# Substitutions in a nanobody designed against a Devosia zinc-ribbon protein

A phenylalanine that follows two consecutive prolines was the landmark of the chosen site on the zinc-ribbon 15 domain-containing protein from Devosia. Near it lay a hydrophobic helix and loop, along with several charged side chains. The binder was a nanobody (VHH). Every structure and outcome below was computed, and none came from a binding experiment.

Target sequence: MPSPYRGEMPYPGKEWTLRHAAEDGQIVICKCNLCKREVRYLAADLLPFLHPDRDALEPPFACSRCGNANWVRVTLTYPTSWDFGVMVIRRPGAVKQVQTWKWVKLGE

Starting nanobody: QVQLQESGGGLVQAGGSLRLSCAASGSTISGVTMGWYRQAPGKQREFVAISDRRGTYYAGSVKGRFTISRDNAKNTVYLQMNSLEPEDTAVYYCNVFGDFDIYWGQGTQVTVSA

In silico complex, binder last:
Amino acid sequence: MPSPYRGEMPYPGKEWTLRHAAEDGQIVICKCNLCKREVRYLAADLLPFLHPDRDALEPPFACSRCGNANWVRVTLTYPTSWDFGVMVIRRPGAVKQVQTWKWVKLGE
Amino acid sequence: QVQLQESGGGLVQAGGSLRLSCAASGSTISGVTMGWYRQAPGKQREFVAISDRRGTYYAGSVKGRFTISRDNAKNTVYLQMNSLEPEDTAVYYCNVFGDFDIYWGQGTQVTVSA
Repeated sequence: MPSPYRGEMPYPGKEWTLRHAAEDGQIVICKCNLCKREVRYLAADLLPFLHPDRDALEPPFACSRCGNANWVRVTLTYPTSWDFGVMVIRRPGAVKQVQTWKWVKLGE
Repeated sequence: QVQLQESGGGLVQAGGSLRLSCAASGSTISGVTMGWYRQAPGKQREFVAISDRRGTYYAGSVKGRFTISRDNAKNTVYLQMNSLEPEDTAVYYCNVFGDFDIYWGQGTQVTVSA
């Protein structure tokens, strides 16, 4: 999924990337500071869908409830022994197809 | 619920160009991460291009030939594909990272003949 990136080490003085967060086993916490929705992801689960060298703190998701995507913030955390079986996270599930409909004039 | 409709696929000769469109409804795409992926027969889906607030990113195999862009007023993301090769033949999917979820389109077929 993500393109391979080789040859540059992120330390010292480099940005903390999604690849780094995934390798470290970090949890990506996305929170909309306006509507207070919060969703947690394993960083490793985002790698198939996002460039691995992106800034780990750049929000990948918007919040449609607040309308203007600028209120979502990301924090990164490491799971602790107390989190297992307790912390609720979102993980990739089944992919389903959805029948869409389009509006047309009759005969077109 | 966010819905995506791809269009613009078809049959084209090698060296040719196509522009794919992905129209979104049910949510604005302003400030939203969006991407294009492709899947050839018998292969895994692969990343092609992503647009987010920081910029654009491309798979190595398409960099310099493909350009992702968006029109927020039309709520649409585009993939301009130039210098097409037979190896670009695939079903192309768009997605959008909206409302804390990933929404996928149904795909549009691109076939590049020698």

Residues are numbered sequentially along each chain, not by an antibody scheme. At the start, the binder's CDR3 lay against target Phe49, Phe61 and Arg37, while CDR2 met target Leu50, His51, Arg54 and Glu58. Each round modified the baseline, meaning the best design up to that point, and was compared with it.

## The CDR2 flank and the CDR3 hydrophobic face

Round 1 tried Y58F, and predicted binding was essentially unchanged. Neither the tyrosine nor the phenylalanine at this CDR2 position touched the target consistently, so the hydroxyl presumably had no job at the interface. The baseline kept Tyr58.

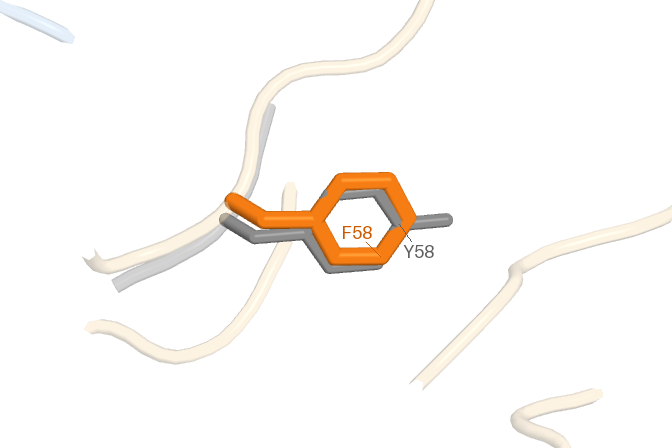
Y58F, with no target residue near enough to draw; close-ups show the old side chain in gray, the new one in orange and target residues in blue. The close-ups each come from a single predicted structure, whose polar contacts are dashed; the description keeps to bonds found in a majority of the models.

Round 2 combined F97Y and D99Y in CDR3, and the pair underperformed in silico. Binder Phe97 had packed against target Phe49, Leu50, Pro60 and Phe61, while binder Asp99 had formed a salt bridge with target Arg37 and a hydrogen bond with Ser64. The variant could not be placed reliably on the target. Either a hydroxyl in a greasy patch or the lost charge could have been responsible, and both substitutions were dropped.

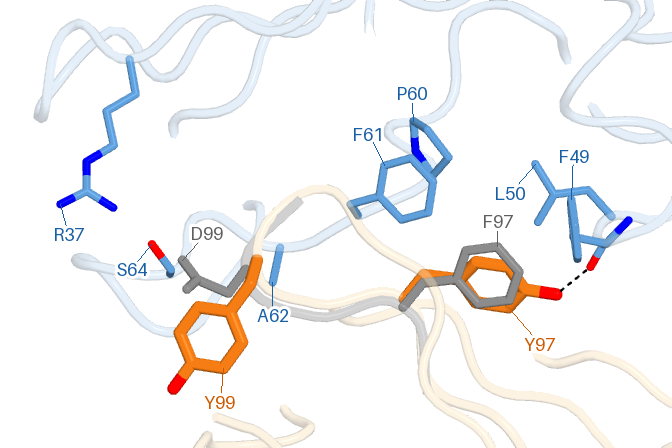
F97Y and D99Y among target Arg37, Phe49, Leu50, Pro60, Phe61 and Ser64.

With T28H and I102Y in round 3, predicted binding was weaker, and neither was kept. Binder Thr28 in CDR1 had made no lasting contact, whereas Ile102 in CDR3 had rested on target Phe49 and Phe61. Tyrosine may have been too bulky there, but the binding geometry was too uncertain to tell, and the two effects could not be separated.

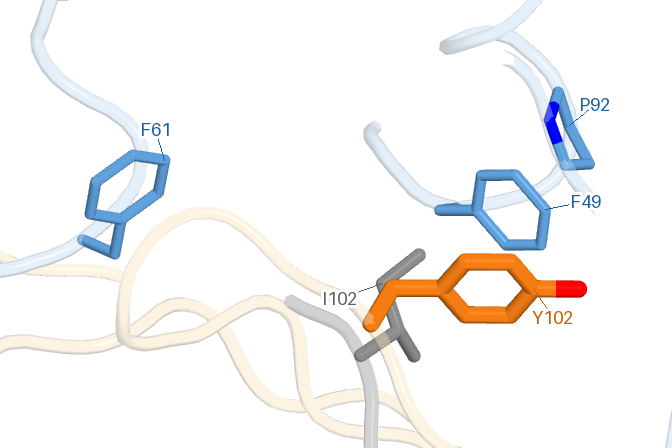
I102Y beside target Phe49, Phe61 and Pro92.

Round 4 paired R54N with I102V, and the modelled interface improved. In CDR2, binder Arg54 had formed salt bridges with target Glu15 and Asp55, while asparagine only grazed target Glu58. Binder Val102 kept target Phe49 but no longer reached Phe61.

Elsewhere, binder Phe97 lost contact with target Phe49 and Pro60, and its backbone bond to Ala62. CDR1 gained: binder Val32 met target Phe61, and binder Thr33 packed on target Leu50 and made a backbone hydrogen bond with Pro60. The shorter side chains may have let the nanobody settle differently, though neither could be credited alone. Both entered the baseline.

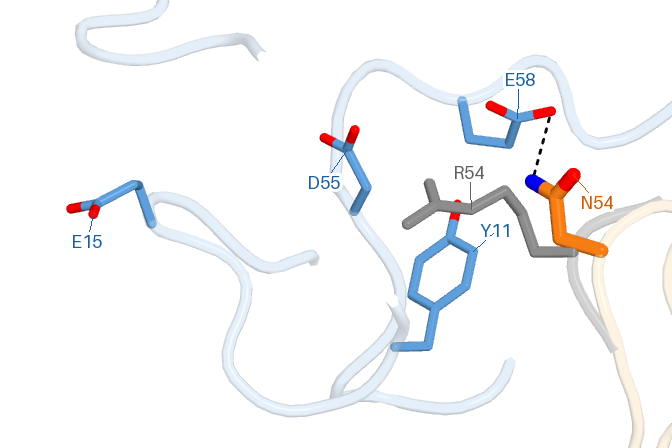
R54N near target Tyr11, Glu15, Asp55 and Glu58.

I50L, in round 5, performed about the same in silico. Leucine packed on target Leu50 and His51 just as isoleucine had, suggesting that this CDR2 position tolerated either shape. Contacts from binder Gln3 to target Thr100 and from binder Asp101 to target Arg90 disappeared without evident cost. Ile50 stayed.

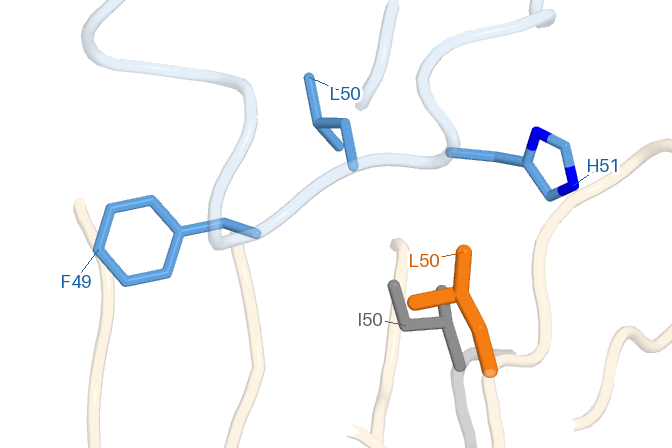
I50L next to target Phe49, Leu50 and His51.

## The CDR3 tip near target Arg37 and Arg90

Round 6 introduced F100L, and predicted binding was much weaker. The ring of binder Phe100 had packed against target Cys30, Arg37, Val39 and Phe61, and its backbone had hydrogen-bonded to target Tyr41 and Arg90. With leucine, no dependable binding arrangement emerged. In this baseline the loop apparently relied on the larger ring, which was retained.

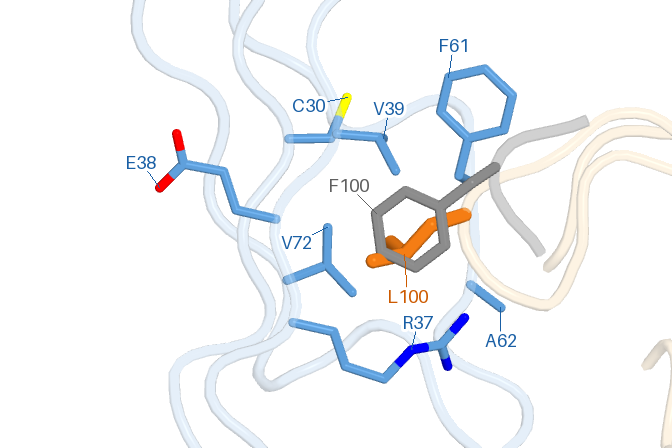
F100L among target Cys30, Arg37, Val39, Phe61 and Val72.

In round 7, D101Y outperformed the baseline in silico and was adopted. Binder Asp101 had formed a salt bridge with target Arg90, yet the tyrosine found no regular partner. The neighbouring Phe100 let go of target Cys30, Val39 and Tyr41. Meanwhile binder Val32 gained packing on target Ala62, binder Arg53 on target Glu58, and binder Tyr57 on target Arg54. The benefit therefore seemed indirect, perhaps from a repositioned CDR3 that let the other loops sit closer.

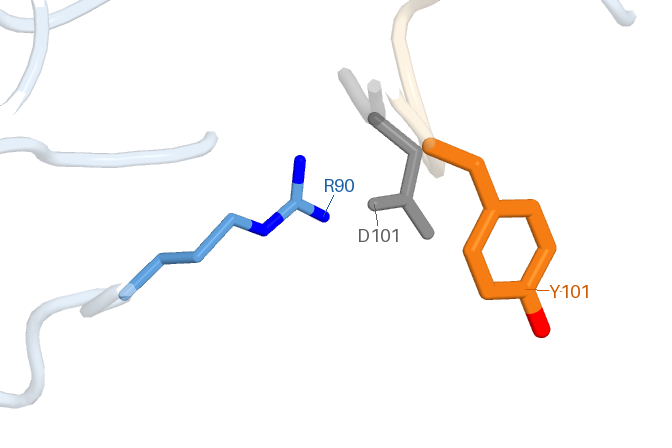
D101Y beside target Arg90.

Round 8 put an acid back with Y101E, which was expected to hurt. The salt bridge to target Arg90 returned, as did the contacts of binder Phe100 with target Cys30, Val39 and Tyr41. However, binder Phe97 lost target Pro60, and binder Asp99 lost target Phe61 and its backbone bond to Arg90. Both acids thus seemed to hold the loop in a less favorable arrangement, and Tyr101 remained.

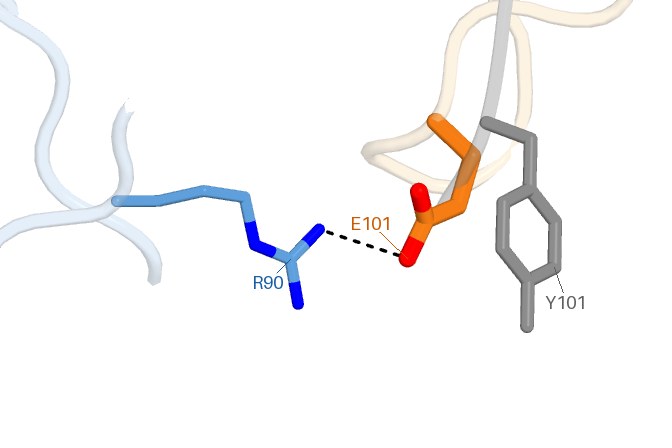
Y101E beside target Arg90.

F100L was tried again in round 9, and predicted binding was stronger. With Tyr101 present, binder Phe100 had been packing only on target Arg37, and leucine merely brushed Arg37, Ser64 and Arg90. The ring had probably become dispensable, although the contacts did not show why leucine was preferred. The same substitution had thus given opposite results in backgrounds differing only at position 101. Leu100 was carried forward.

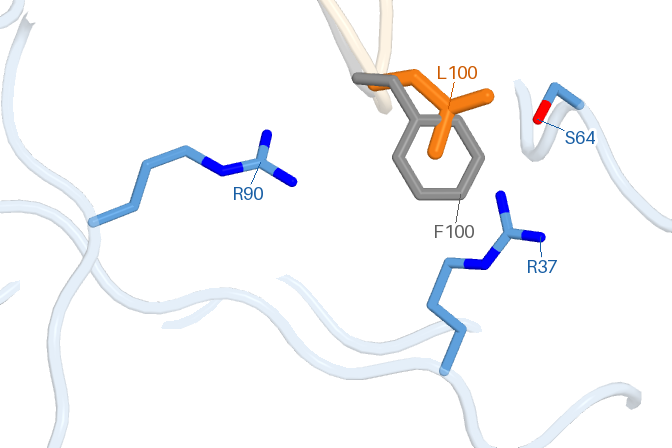
F100L near target Arg37, Ser64 and Arg90.

## The CDR2 face and the CDR3 backbone

Round 10 made I50V and L100P together, and the modelled interface deteriorated sharply. Binder Val50 kept target His51 but lost target Leu50, and Pro100 only skimmed target Arg90. Binder Asp99 gained a salt bridge to that arginine but lost target Cys63 and the Ser64 backbone, while binder Tyr37 lost its bond to the target Pro48 backbone. Valine may have been too short, or proline too restrictive for the loop. Neither was kept.

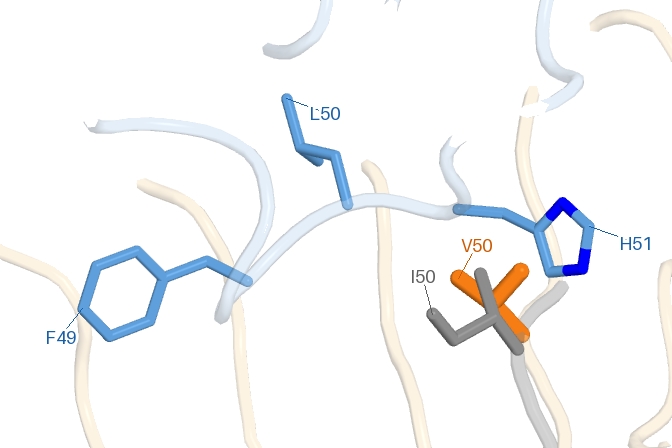
I50V next to target Phe49, Leu50 and His51.

D52L and L100I, in round 11, underperformed badly in silico and were discarded. Binder Asp52 had formed a salt bridge with target Arg54, which leucine could not replace, while binder Leu100 had made only glancing contacts. The variant had no trustworthy placement. The lost charge pair was a plausible cause, but a β-branched isoleucine could also have disturbed CDR3.

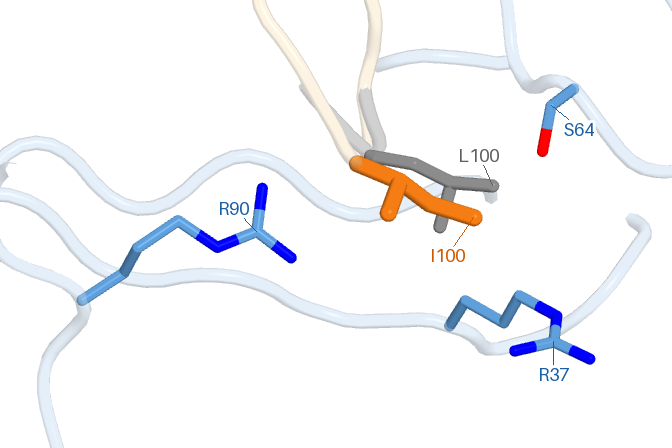
L100I near target Arg37, Ser64 and Arg90.

Round 12 tested G98D in CDR3, and predicted binding was weaker. Like glycine, aspartate hardly touched target Tyr41 and Phe61. Binder Gly31 gained a backbone bond with target Ala62, but binder Tyr37 lost its bond to the target Phe49 backbone, and binder Asn54 traded its hydrogen bond with target Glu58 for packing. An unpaired charge or reduced backbone freedom might have explained the decline. Gly98 stayed.

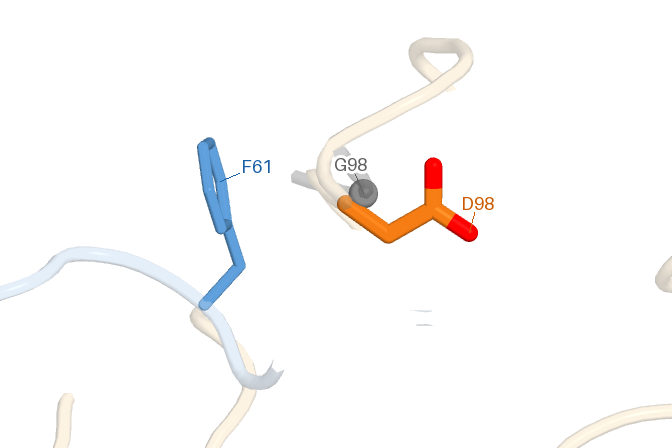
G98D beside target Phe61.

The modelled interface deteriorated with Y57R in round 13. Arginine packed on target His51 and Arg54 as the CDR2 tyrosine had, and binder Asn54 gained packing on target Glu58, so lost contacts were not the explanation. A flexible cation probably suited a neighbouring arginine less well than an aromatic ring did. The baseline kept Tyr57.

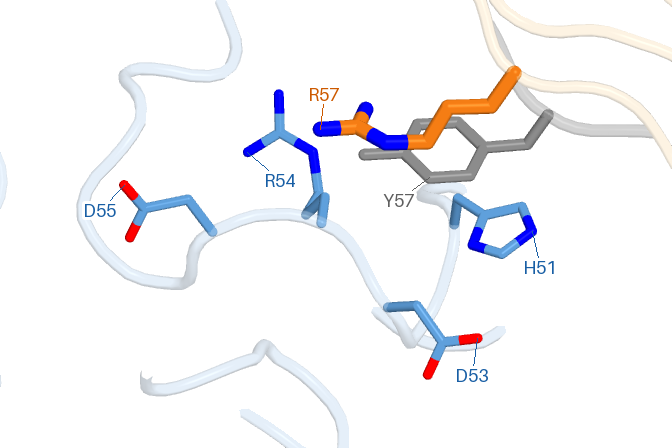
Y57R among target His51, Asp53, Arg54 and Asp55.

## Around target Phe49, Leu50 and Phe61

Round 14 brought V102H, which was expected to hurt substantially. Both side chains packed on target Phe49, so the contacts alone did not account for the drop. A polar ring may have fitted this hydrophobic spot poorly compared with a compact aliphatic group. Val102 was retained.

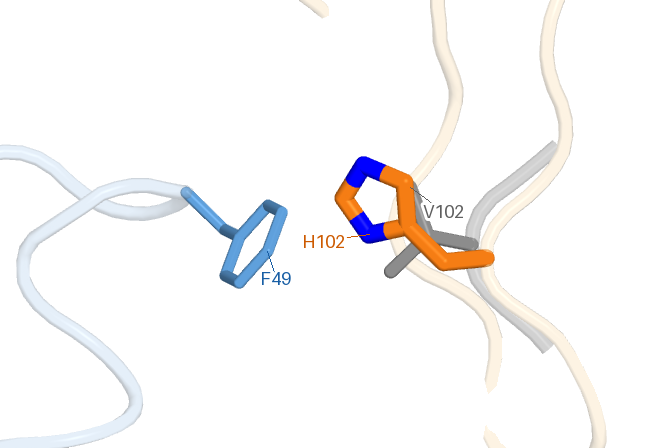
V102H beside target Phe49.

When R53Q and D99W were combined in round 15, predicted binding was far weaker. Binder Arg53 had formed a salt bridge with target Glu58, whereas glutamine only brushed Glu58, Pro59 and Ala69. Binder Trp99 spread over a wide surface, including target Cys32, Arg37, Val39, Phe61 and Val72, but gave up the aspartate's salt bridge to Arg37 and hydrogen bonds to Ser64. The extra packing apparently did not repay the lost polar interactions, though each position's share was unknown. Both substitutions were rejected.

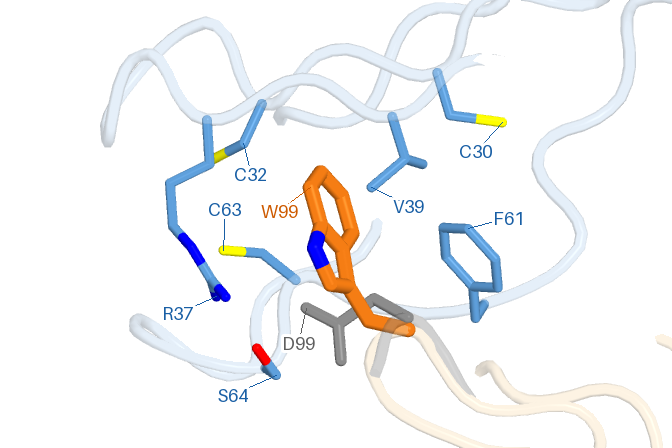
D99W among target Cys32, Arg37, Val39, Phe61, Cys63 and Ser64.

In round 16, V32L in CDR1 underperformed in silico. Valine had only lightly touched target Pro60 and Ala62, and leucine packed on Phe61 and Ala62. However, the adjacent binder Thr33 lost its backbone-to-backbone hydrogen bond with target Pro60, suggesting that leucine nudged the loop out of register. It was not adopted.

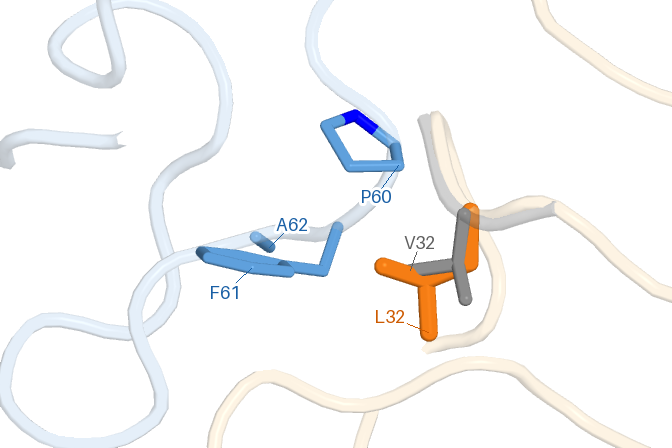
V32L near target Pro60, Phe61 and Ala62.

Round 17 placed V32Y at the same position, and the modelled interface improved. Tyrosine also packed on target Phe61 and Ala62, but added a hydrogen bond to the Ala62 backbone. Binder Gly31 gained a backbone bond to that residue too, and Thr33 kept its pairing with target Pro60. Combining packing with hydrogen bonding probably set tyrosine apart from leucine. Tyr32 joined the baseline.

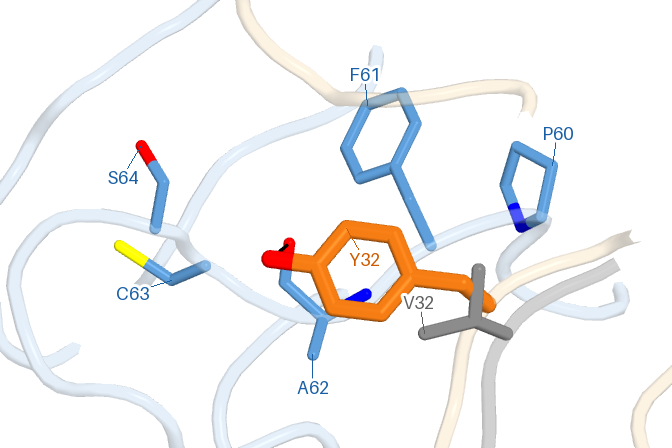
V32Y along target Pro60, Phe61, Ala62, Cys63 and Ser64.

I50W, in round 18, made predicted binding much weaker. Tryptophan kept target His51 and reached target Arg54, but lost target Leu50. Binder Thr33 picked up contacts, while binder Arg53 exchanged target Pro59 and Ala69 for Asn70. The indole was probably too large for a space that had accepted isoleucine and leucine, and Ile50 remained.

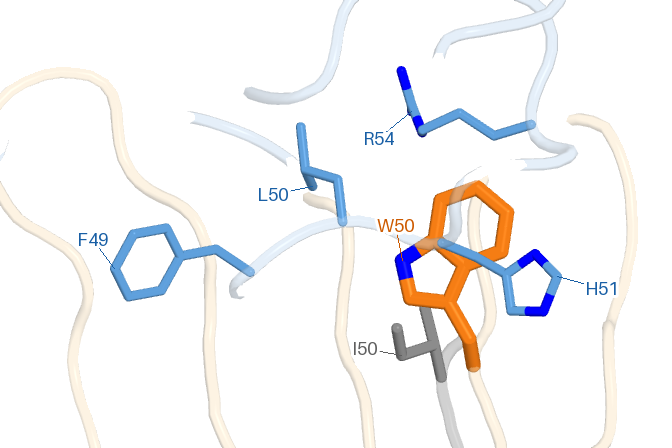
I50W among target Phe49, Leu50, His51 and Arg54.

Round 19 tested F97Y alone, and it underperformed heavily in silico. Binder Phe97 had been surrounded by target Tyr41, Leu46, Phe49, Leu50, Pro60 and Phe61. The tyrosine variant yielded no credible complex, as in round 2. The likeliest reading was that this snug, largely nonpolar pocket could not accommodate a hydroxyl. Phe97 stayed.

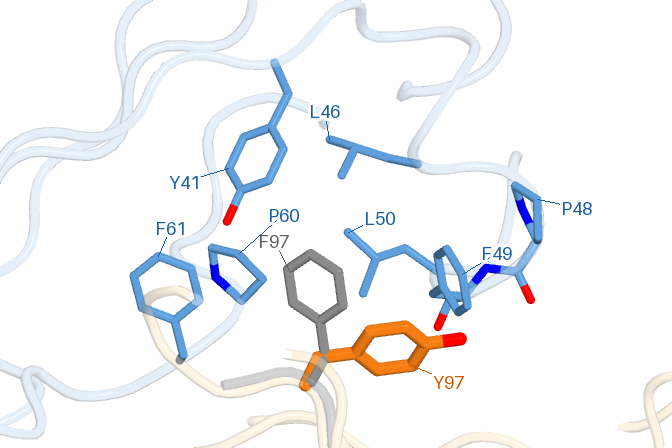
F97Y laid onto the earlier design's pose, among target Tyr41, Leu46, Phe49, Leu50, Pro60 and Phe61.

## The interface as a whole

The best design was the one from round 17, carrying V32Y, R54N, F100L, D101Y and I102V. Its interface was modelled with confidence, and its predicted binding was far stronger than that of the starting nanobody.

Final nanobody: QVQLQESGGGLVQAGGSLRLSCAASGSTISGYTMGWYRQAPGKQREFVAISDRNGTYYAGSVKGRFTISRDNAKNTVYLQMNSLEPEDTAVYYCNVFGDLYVYWGQGTQVTVSA

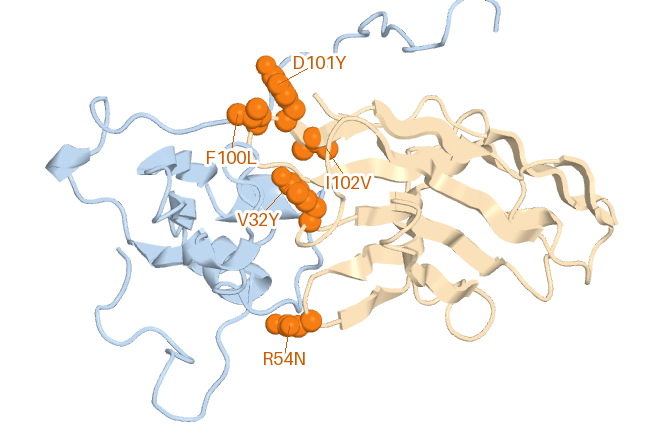
The whole final complex, with the target in pale blue, the binder in pale orange and the side chains that differ from the start as orange spheres.

The predictions favored a closely fitted hydrophobic centre. Binder position 97 called for phenylalanine in the pocket around target Phe49, Leu50 and Phe61. Position 50 suited isoleucine or leucine against target Leu50 and His51, and position 102 a compact aliphatic residue against target Phe49. Around these, the models preferred binder Tyr32, with Gly31 and Thr33 bonding to the target backbone from Pro60 to Ala62, and binder Tyr57 against target His51 and Arg54.

The favored design also kept salt bridges from binder Asp52 to target Arg54, binder Arg53 to target Glu58, and binder Asp99 to target Arg37, although none of these positions was changed alone. Other charge pairs were expendable: binder Asn54 served in place of arginine, and position 101 did better with tyrosine than with an acid paired to target Arg90. Leucine at position 100 was favored only once Tyr101 was present.

The predictions argued against a hydroxyl at binder position 97, tryptophan at 50, histidine at 102, leucine at 32, and added charge at 57 or 98. Extra contacts tended to be a poor trade when they came at the expense of the central packing or the hydrogen bonds to the target's backbone.